Client: The target is the type II toxin-antitoxin system PemK/MazF family toxin from Treponema primitia.

Target sequence: MKPFDIFVAYISWKTGGKRRPVLMISTGDNNGPTASAAYGFGITTQYANKSETIKAKYYKIVDWKLAGLEKQSYVDTVRLLKLPPDVVSKAKPIGKLTQEDIEFLIAFLEK

Starting minibinder: MDPDFTRSQLLLALRILRRAFRRFRAAIARGEEIDDADDEDSNEEIYEIFEYLLSFLASRLGIDFDEVL

The two are predicted to dock like this:
């Protein structure tokens, strides 16, 4: 698992859960017998129904098909996710961002 | 799940995460809506996730954590 890999993981919340693509950014400390958590941003197709304030925080992926996604998708750049090791162990890799999208994401965040 | 991250990869992750954290903090300070689709981690929990990861990356890179904020 490398930075900017995209994998599908089960994301849980108090009312349920859903399998979602996650953009891998980093792992945490790998000390000891506990496997490291992964940290990343969620990827969603739910854009048109969001407020303008929320839309401004989403990065629109340009090469989503090349990245392994099935349709136009967006990176939620505000909500950093921590995925526990057992969630990461069950995650399925599906692709990675293209170099152009990595550069555009960085530019988006630096505005 | 044990990637060998190069120093360049760690620096890139740090660059992305420090900017994302600044944007997150600014949004909270302005009272802006964070995506409300699901009741996931609270803003306080997300704040702690950012702080942990930035602190960890800064330590691995030998960079003063105060400089990444």
């Amino acid at each position: 698992m490398k930075p900017f890999d995209i994998f599908v993981a089960y994301i849980s919340w108090k009312t349920g859960g859903k399998r979602r693509p996650v953009l891998m950014i980093s792992t945490g400390d790998n000390n000891g017998p506990t496997a490291s958590a992964a940290y990343g941003f969620g990827i969603t197709t739910q854009y048109a129904n969001k407020s303008e304030t929320i839309k401004a925080k989403y990065y629109k992926i340009v090469d989503w098909k090349l990245a392994g996604l099935e349709k136009q998708s967006y990176v939620d750049t505000v909500r950093l996710l921590k995925l526990p090791p057992d969630v990461v162990s069950k995650a399925k890799p599906i692709g990675k961002l293209t170099q152009e999208d990595i550069e555009f994401l960085i530019a988006f965040l630096e505005k | 799940m044990d990637p060998d991250f190069t120093r360049s990869q760690l620096l890139l992750a740090l660059r992305i995460l420090r900017r994302a954290f600044r944007r997150f903090r600014a949004a909270i300070a302005r009272g802006e809506e964070i995506d409300d689709a699901d009741d996931e981690d609270s803003n306080e929990e997300i704040y702690e996730i950012f702080e942990y990861l930035l602190s960890f990356l800064a330590s691995r890179l030998g960079i003063d954590f105060d400089e990444v904020l």

Consultant: All structures and binding outcomes here are computed predictions, not measurements.

Client: The first round mutates the binder: F to I at position 5, F to A at 24, I to R at 34 and Y to L at 52. The old residues touch, respectively, target K2, P3 and M24; V78; K57, V78 and R79; and D29 and Y39. How does the variant rank?

Consultant: Far below the start in predicted binding, so the start remains the parent, the design each round builds on until another beats it. No reliable pose emerges. Lost hydrophobic contact may contribute, but no single mutation can be blamed.

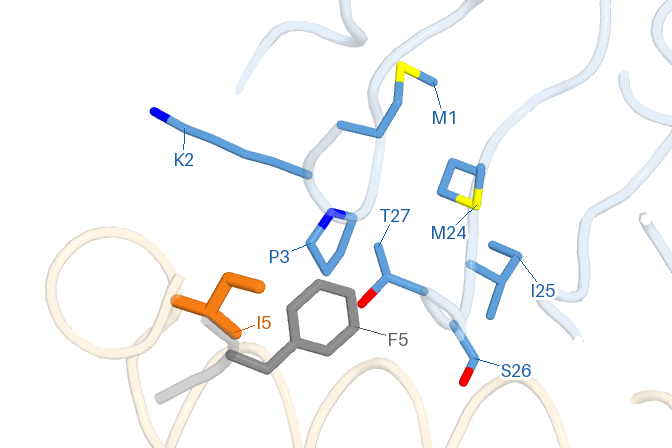
F to I at position 5 near target P3 and M24, with the old side chain gray, the new orange and target residues blue. Only one of the repeated predictions is pictured each time, with dashes for its possible hydrogen bonds; some don't hold up in repeat predictions, and the text doesn't count them.

Client: Try D to F at position 39, which grazes target W13, and F to Y at 56, which lies against target G28 and D29. Keep, cut, or indifferent?

Consultant: Cut; predicted binding worsens greatly. The binder's placement is too uncertain for contacts to explain why.

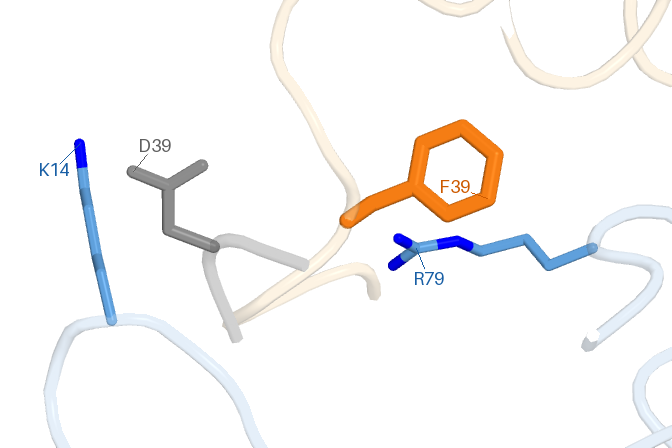
D to F at position 39, overlaid on the parent's pose near target K14 and R79.

Client: Take I to Y at position 16, R to I at 19, A to F at 20 and D to W at 35. The three in the first helix cover target F4, F41, I106, L109 and E110; D35 bonds with target K50, Y58 and R79. Does this outperform the parent?

Consultant: No, it is predicted to underperform badly, with no dependable pose. The added aromatic bulk may not fit.

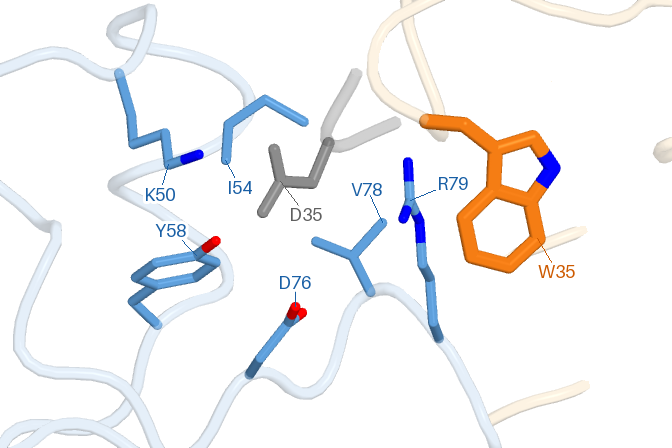
D to W at position 35 near target K50, Y58 and R79.

Client: Will L to T at position 17, D to R at 35, F to L at 50 and F to T at 56 strengthen engagement? L17 touches target I25 and L80, D35 pairs with target K50, and the phenylalanines meet target L80, G28 and D29.

Consultant: No, modelled engagement is far weaker, and the pose unresolved. Smaller side chains may lose packing, and arginine could repel target K50.

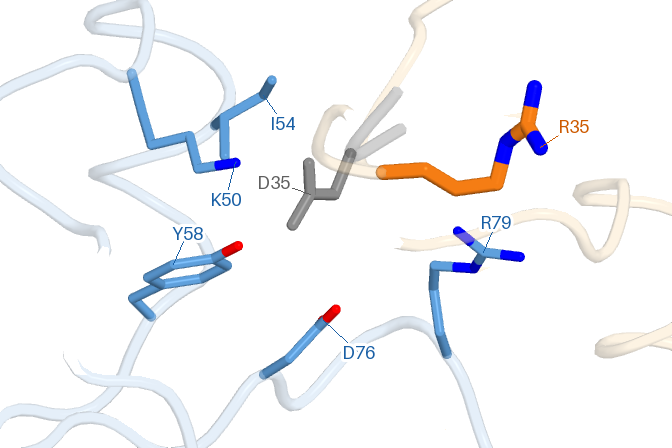
D to R at position 35, overlaid on the parent's pose near target K50 and D76.

Client: How would you rank A to L at position 13, R to H at 19, E to K at 33 and I to V at 46? A13 skims target I25 and S26, R19 meets target L109 and E110, E33 hydrogen-bonds to target S51, and I46 touches target R79.

Consultant: Level with the parent in predicted binding, so none carries forward. L13 rests against target P3, I25 and S26, H19 and V46 keep their partners, and K33 loses the hydrogen bond. Gains and losses may cancel.

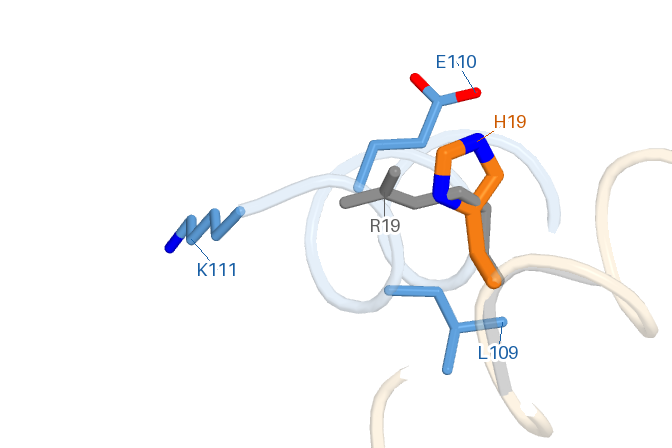
R to H at position 19 near target L109 and E110.

Client: Give me a call on D to Q at position 38 and D to L at 39. Both aspartates adjoin target W13, and D38 forms a salt bridge with target R20.

Consultant: Cut; predicted binding falls steeply, without a trustworthy pose. Neutral glutamine cannot form that bridge, which may be part of the cost.

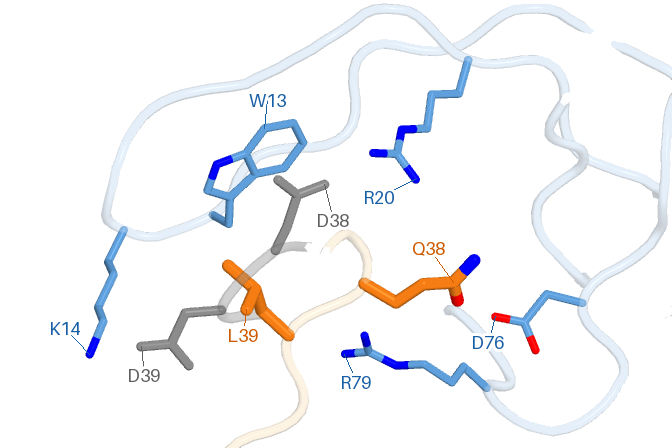
D to Q at position 38 and D to L at 39, overlaid on the parent's pose near target W13 and R20.

Client: Does F to W at position 50 with F to S at 56 beat the parent? In the second helix, F50 sits on target L80, and F56 on target G28 and D29.

Consultant: No, it is predicted to underperform. W50 also reaches target F41 and S56 hydrogen-bonds to target D29, but binder L17 loses target L80. The larger ring may crowd its neighbour, while serine gives up aromatic packing.

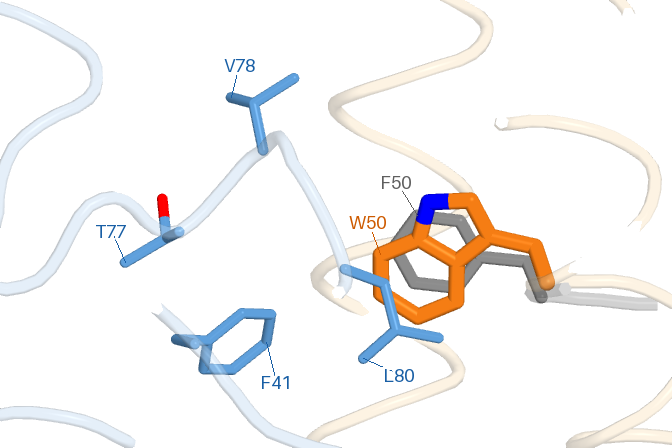
F to W at position 50 near target F41 and L80.

Client: In the binder's loop, try D to E at position 35, D to S at 38, D to Y at 39 and D to F at 41. Their partners include target W13, R20, K50, Y58 and R79. Will it engage more strongly?

Consultant: No, far less strongly by prediction, with no settled pose. Serine cannot form the salt bridge to target R20, and the rigid rings may fit poorly.

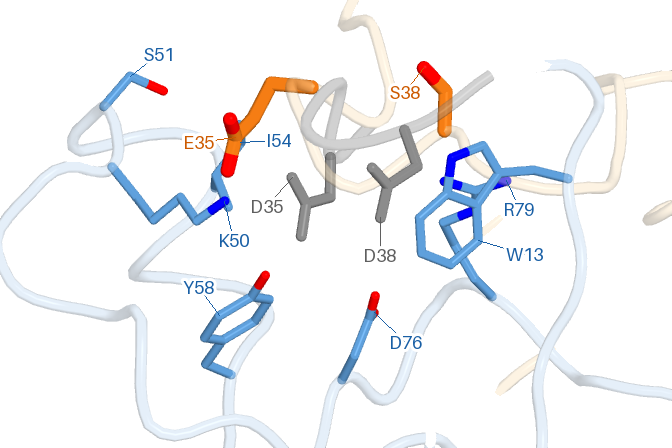
D to E at position 35 and D to S at 38, overlaid on the parent's pose near target W13 and K50.

Client: Where does A to Q at position 20 with R to E at 23 rank? A20 touches target F41, and R23 target L109.

Consultant: Far below the parent in computed binding. The pose is uncertain, but both mutations plausibly bring polar groups too near hydrophobic target surface.

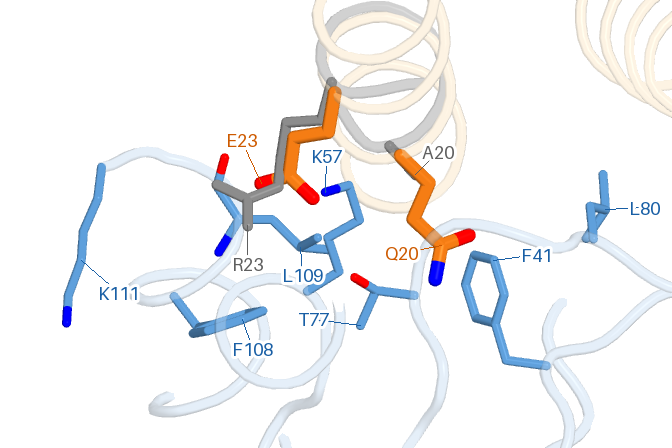
A to Q at position 20 and R to E at 23, overlaid on the parent's pose near target F41 and L109.

Client: Keep or cut M to Q at position 1, L to Q at 17, D to N at 39 and I to M at 46? M1 and D39 brush target N30 and W13, respectively; L17 contacts target I25 and L80, and I46 target R79.

Consultant: Cut; expected binding drops sharply, with no credible placement. One suspect is polar glutamine facing the hydrophobic target I25 and L80.

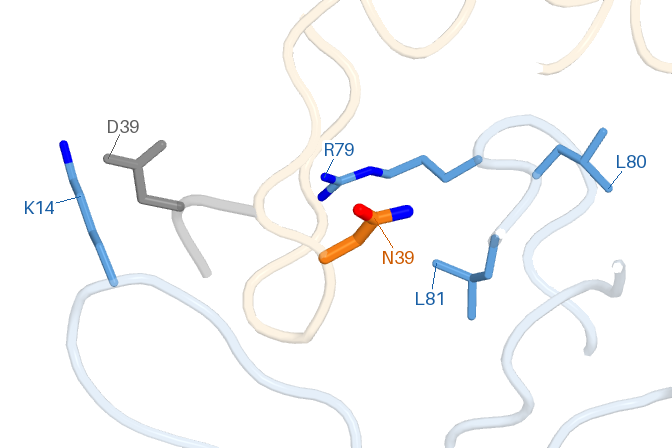
D to N at position 39, overlaid on the parent's pose near target K14 and R79.

Client: Consider F to L at position 5, R to K at 15, R to F at 23 and F to R at 24. F5 meets target K2, P3 and M24, the arginines target I106, L109 and E110, and F24 target V78. Is it fair to say this outperforms the parent?

Consultant: No, it is predicted to do much worse. Without a reliable complex, the cause stays open.

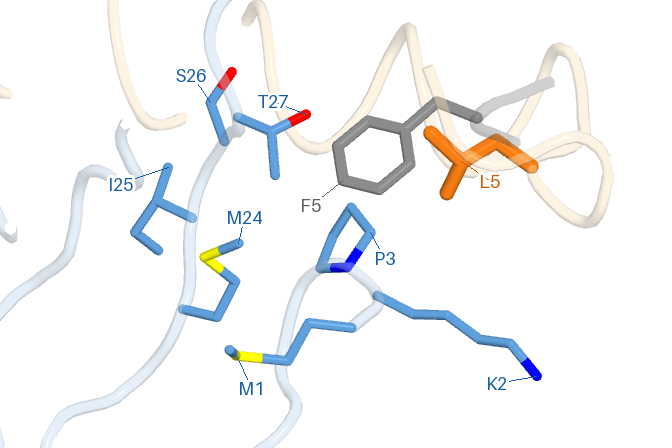
F to L at position 5 near target P3 and M24.

Client: Will D to Q at position 2, R to Q at 15, E to R at 33 and F to W at 50 tighten binding? D2 has no steady partner, R15 pairs with target E110, E33 bonds to target S51, and F50 touches target L80.

Consultant: No, predicted binding weakens. Q15 loses the salt bridge and R33 the hydrogen bond. W50 again reaches target F41 while binder L17 loses target L80, reinforcing the suspicion of crowding.

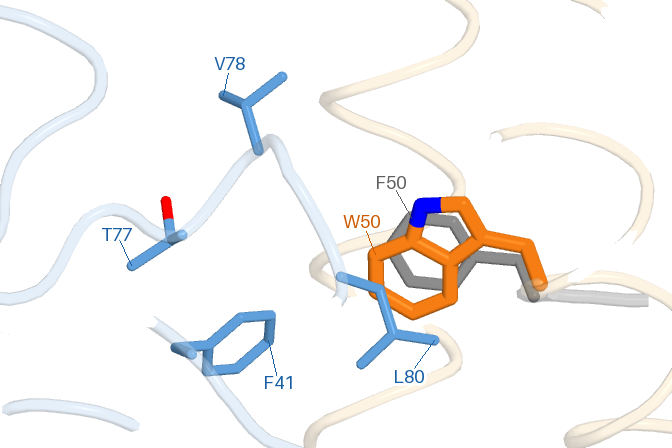
F to W at position 50 near target F41, V78 and L80.

Client: Rank A to M at position 13, R to D at 19, R to T at 23 and L to G at 57. A13 and L57 just reach target S26, and both arginines lie against target L109.

Consultant: Far below the parent in modelled binding, with no convincing pose. Aspartate could repel nearby target E110, and glycine may destabilize the second helix.

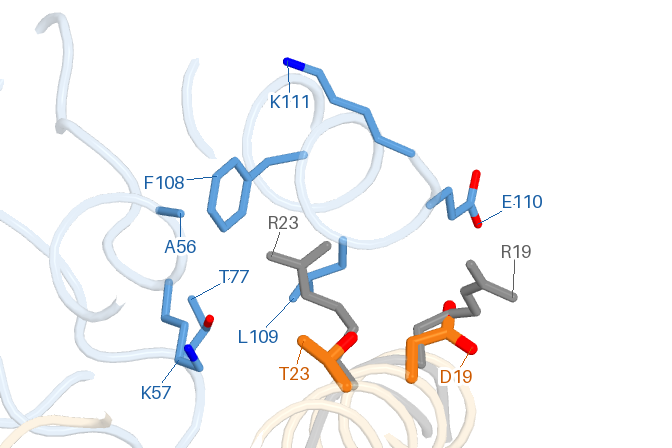
R to T at position 23 and R to D at 19, overlaid on the parent's pose near target L109 and E110.

Client: What is your call on R to N at position 19, D to E at 41, F to N at 50 and L to N at 53? The old residues contact, respectively, target L109 and E110; R79; L80; and S26 and Y39.

Consultant: Cut; predicted binding worsens. N50 and N53 hydrogen-bond to the target backbone around L80, E41 meets target W13, and N19 keeps only target L109. The new bonds may not repay the cost of burying polar groups.

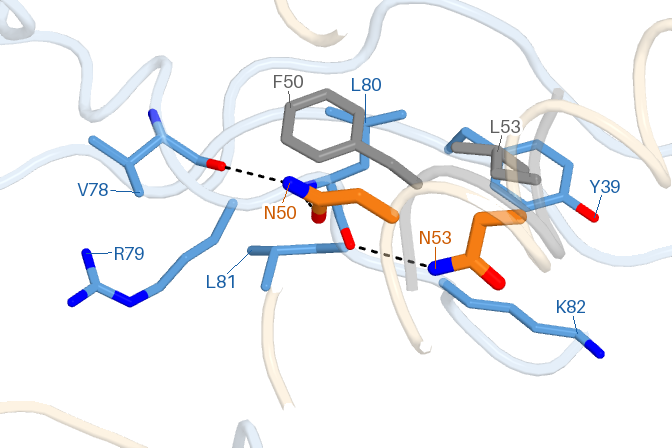
L to N at position 53 and F to N at 50, with the parent overlaid on the new pose near target Y39, V78 and L80.

Client: Does L to W at position 12 with Y to F at 52 outperform the parent? L12 touches target F4 and I106; Y52 meets target Y39 and hydrogen-bonds to the backbone of target D29.

Consultant: No, it underperforms in the prediction. W12 adds target I102, but F52 lacks the hydroxyl for that bond, and binder R15 loses its bridge to target E110. Those losses may outweigh the extra packing.

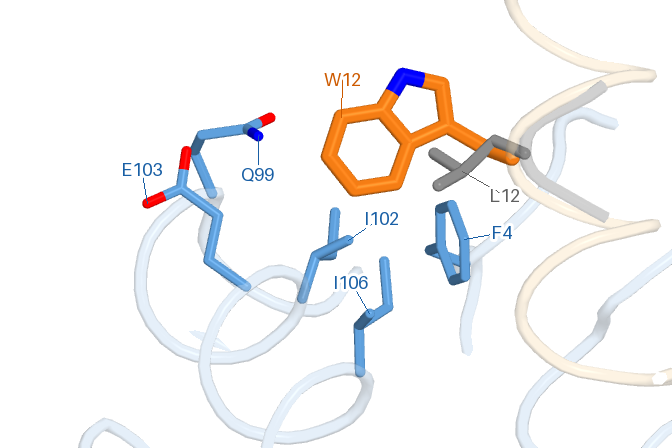
L to W at position 12 near target F4, I102 and I106.

Client: Will R to V at position 15, I to L at 49, L to Y at 53 and F to I at 56 give a stronger grip? R15 pairs with target E110, while the others span target S26, G28, D29, Y39, L80 and K82.

Consultant: No, a far weaker one is predicted. L49 adds target L81, but V15 forfeits the salt bridge and I56 only grazes target G28. Y53 lies on target Y39 and may displace binder Y52, which loses both its partners.

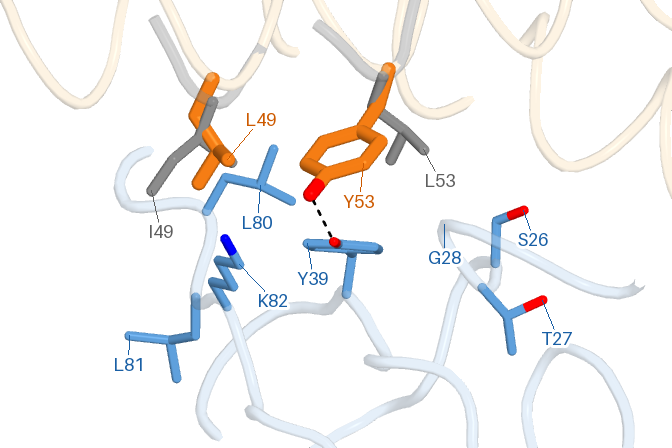
L to Y at position 53 and I to L at 49 near target Y39, L80 and L81.

Client: How does I to L at position 34 with L to A at 53 rank? I34 touches target K57, V78 and R79, and L53 target S26 and Y39.

Consultant: Above the parent in predicted binding, so it becomes the new parent. L34 keeps target K57 and V78, and A53 keeps target Y39. Binder I16 gains target I25 and F41, although binder D35 lets go of target K50 and Y58. Alanine may let the helices settle closer, but neither mutation is tested alone.

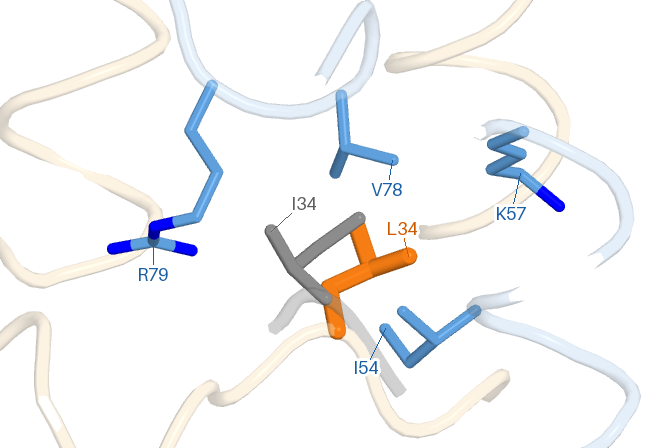
I to L at position 34 near target K57, V78 and R79.

Client: Keep or cut E to D at position 33, A to S at 37, E to P at 40 and F to Y at 50? E33 now skims target T53 and I54, A37 has no steady partner, E40 touches target W13, and F50 target L80.

Consultant: Keep all four; predicted binding improves. Y50 retains target L80 and hydrogen-bonds to the backbone of target T77 and V78, plausibly adding polar anchoring without sacrificing the ring. P40 stays on target W13 and may stiffen the loop. D33 and S37 make little or no contact.

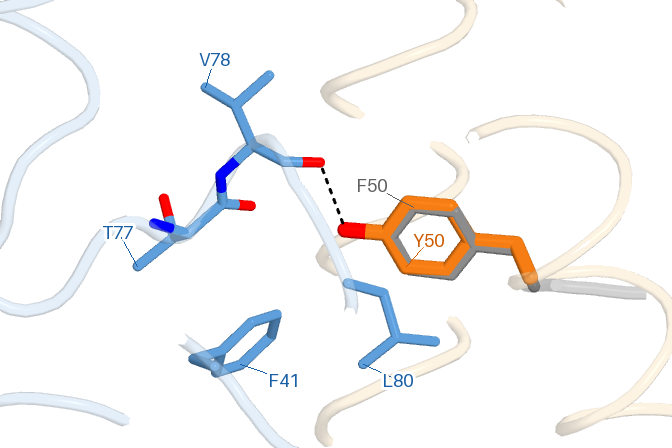
F to Y at position 50 near target T77, V78 and L80.

Client: Take D to S at position 35, D to E at 38, and D to M at both 39 and 41. In this parent, D35 brushes target I54 and R79, D38 bonds with target K18 and K50, D39 pairs with target R79 but sits near target D76, and D41's backbone bonds to target R79. Does this outperform it?

Consultant: Yes, it is predicted to, and all four carry forward. E38 forms salt bridges with target K18, R20 and K50 and a hydrogen bond with target T44, probably thanks to its longer reach. Both methionines rest on target W13, R79 and L81, and M39 adds target I11 while presumably easing repulsion from target D76. S35 only skims target I54.

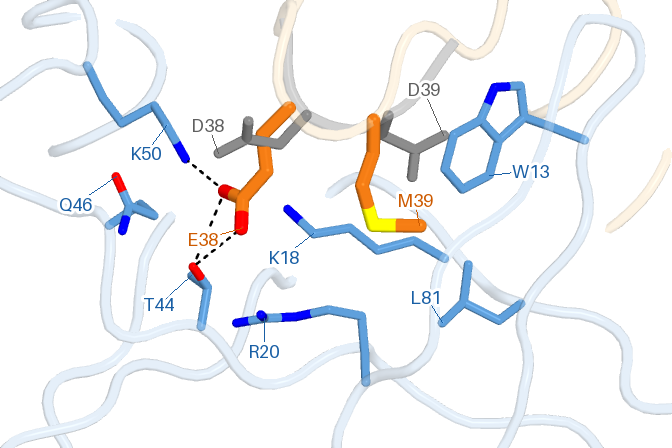
D to E at position 38 and D to M at 39 near target W13, K18, R20, K50 and L81.

Client: Which design is best overall?

Consultant: That last variant, far above the start in predicted binding and with a confidently modelled interface.

Final sequence: MDPDFTRSQLLLALRILRRAFRRFRAAIARGEDLSDSEMPMSNEEIYEIYEYALSFLASRLGIDFDEVL

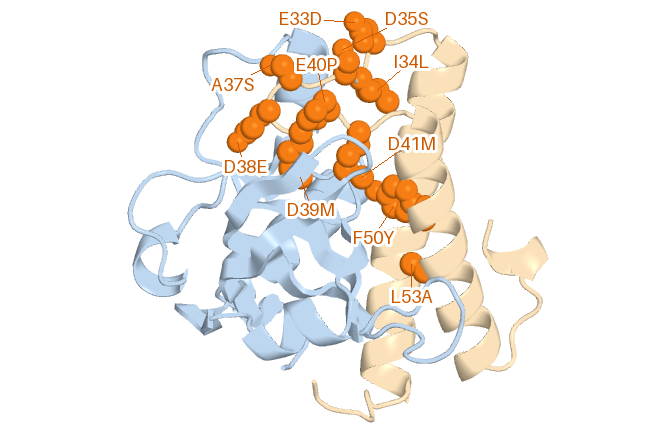
The final complex, with the target pale blue, the binder pale orange and side chains that differ from the start as orange spheres.

Client: What does this target want from a binder?

Consultant: The predictions favor a hydrophobic face, binder F5, L12, I16, L17 and A20, over target P3, F4, I25 and F41, with binder arginines 15, 19 and 23 by target L109 and E110. On the second helix they favor tyrosine at 50, a small residue at 53 and phenylalanine at 56. In the loop, they favor glutamate at 38 for the target's basic cluster, and flexible methionines at 39 and 41 beside target W13 and L81.

They disfavor polar residues at binder position 17, acids at 19 or 23, a neutral 38, aromatics at 39 and tryptophan at 50. Since every round combines mutations, each of these preferences is an inference.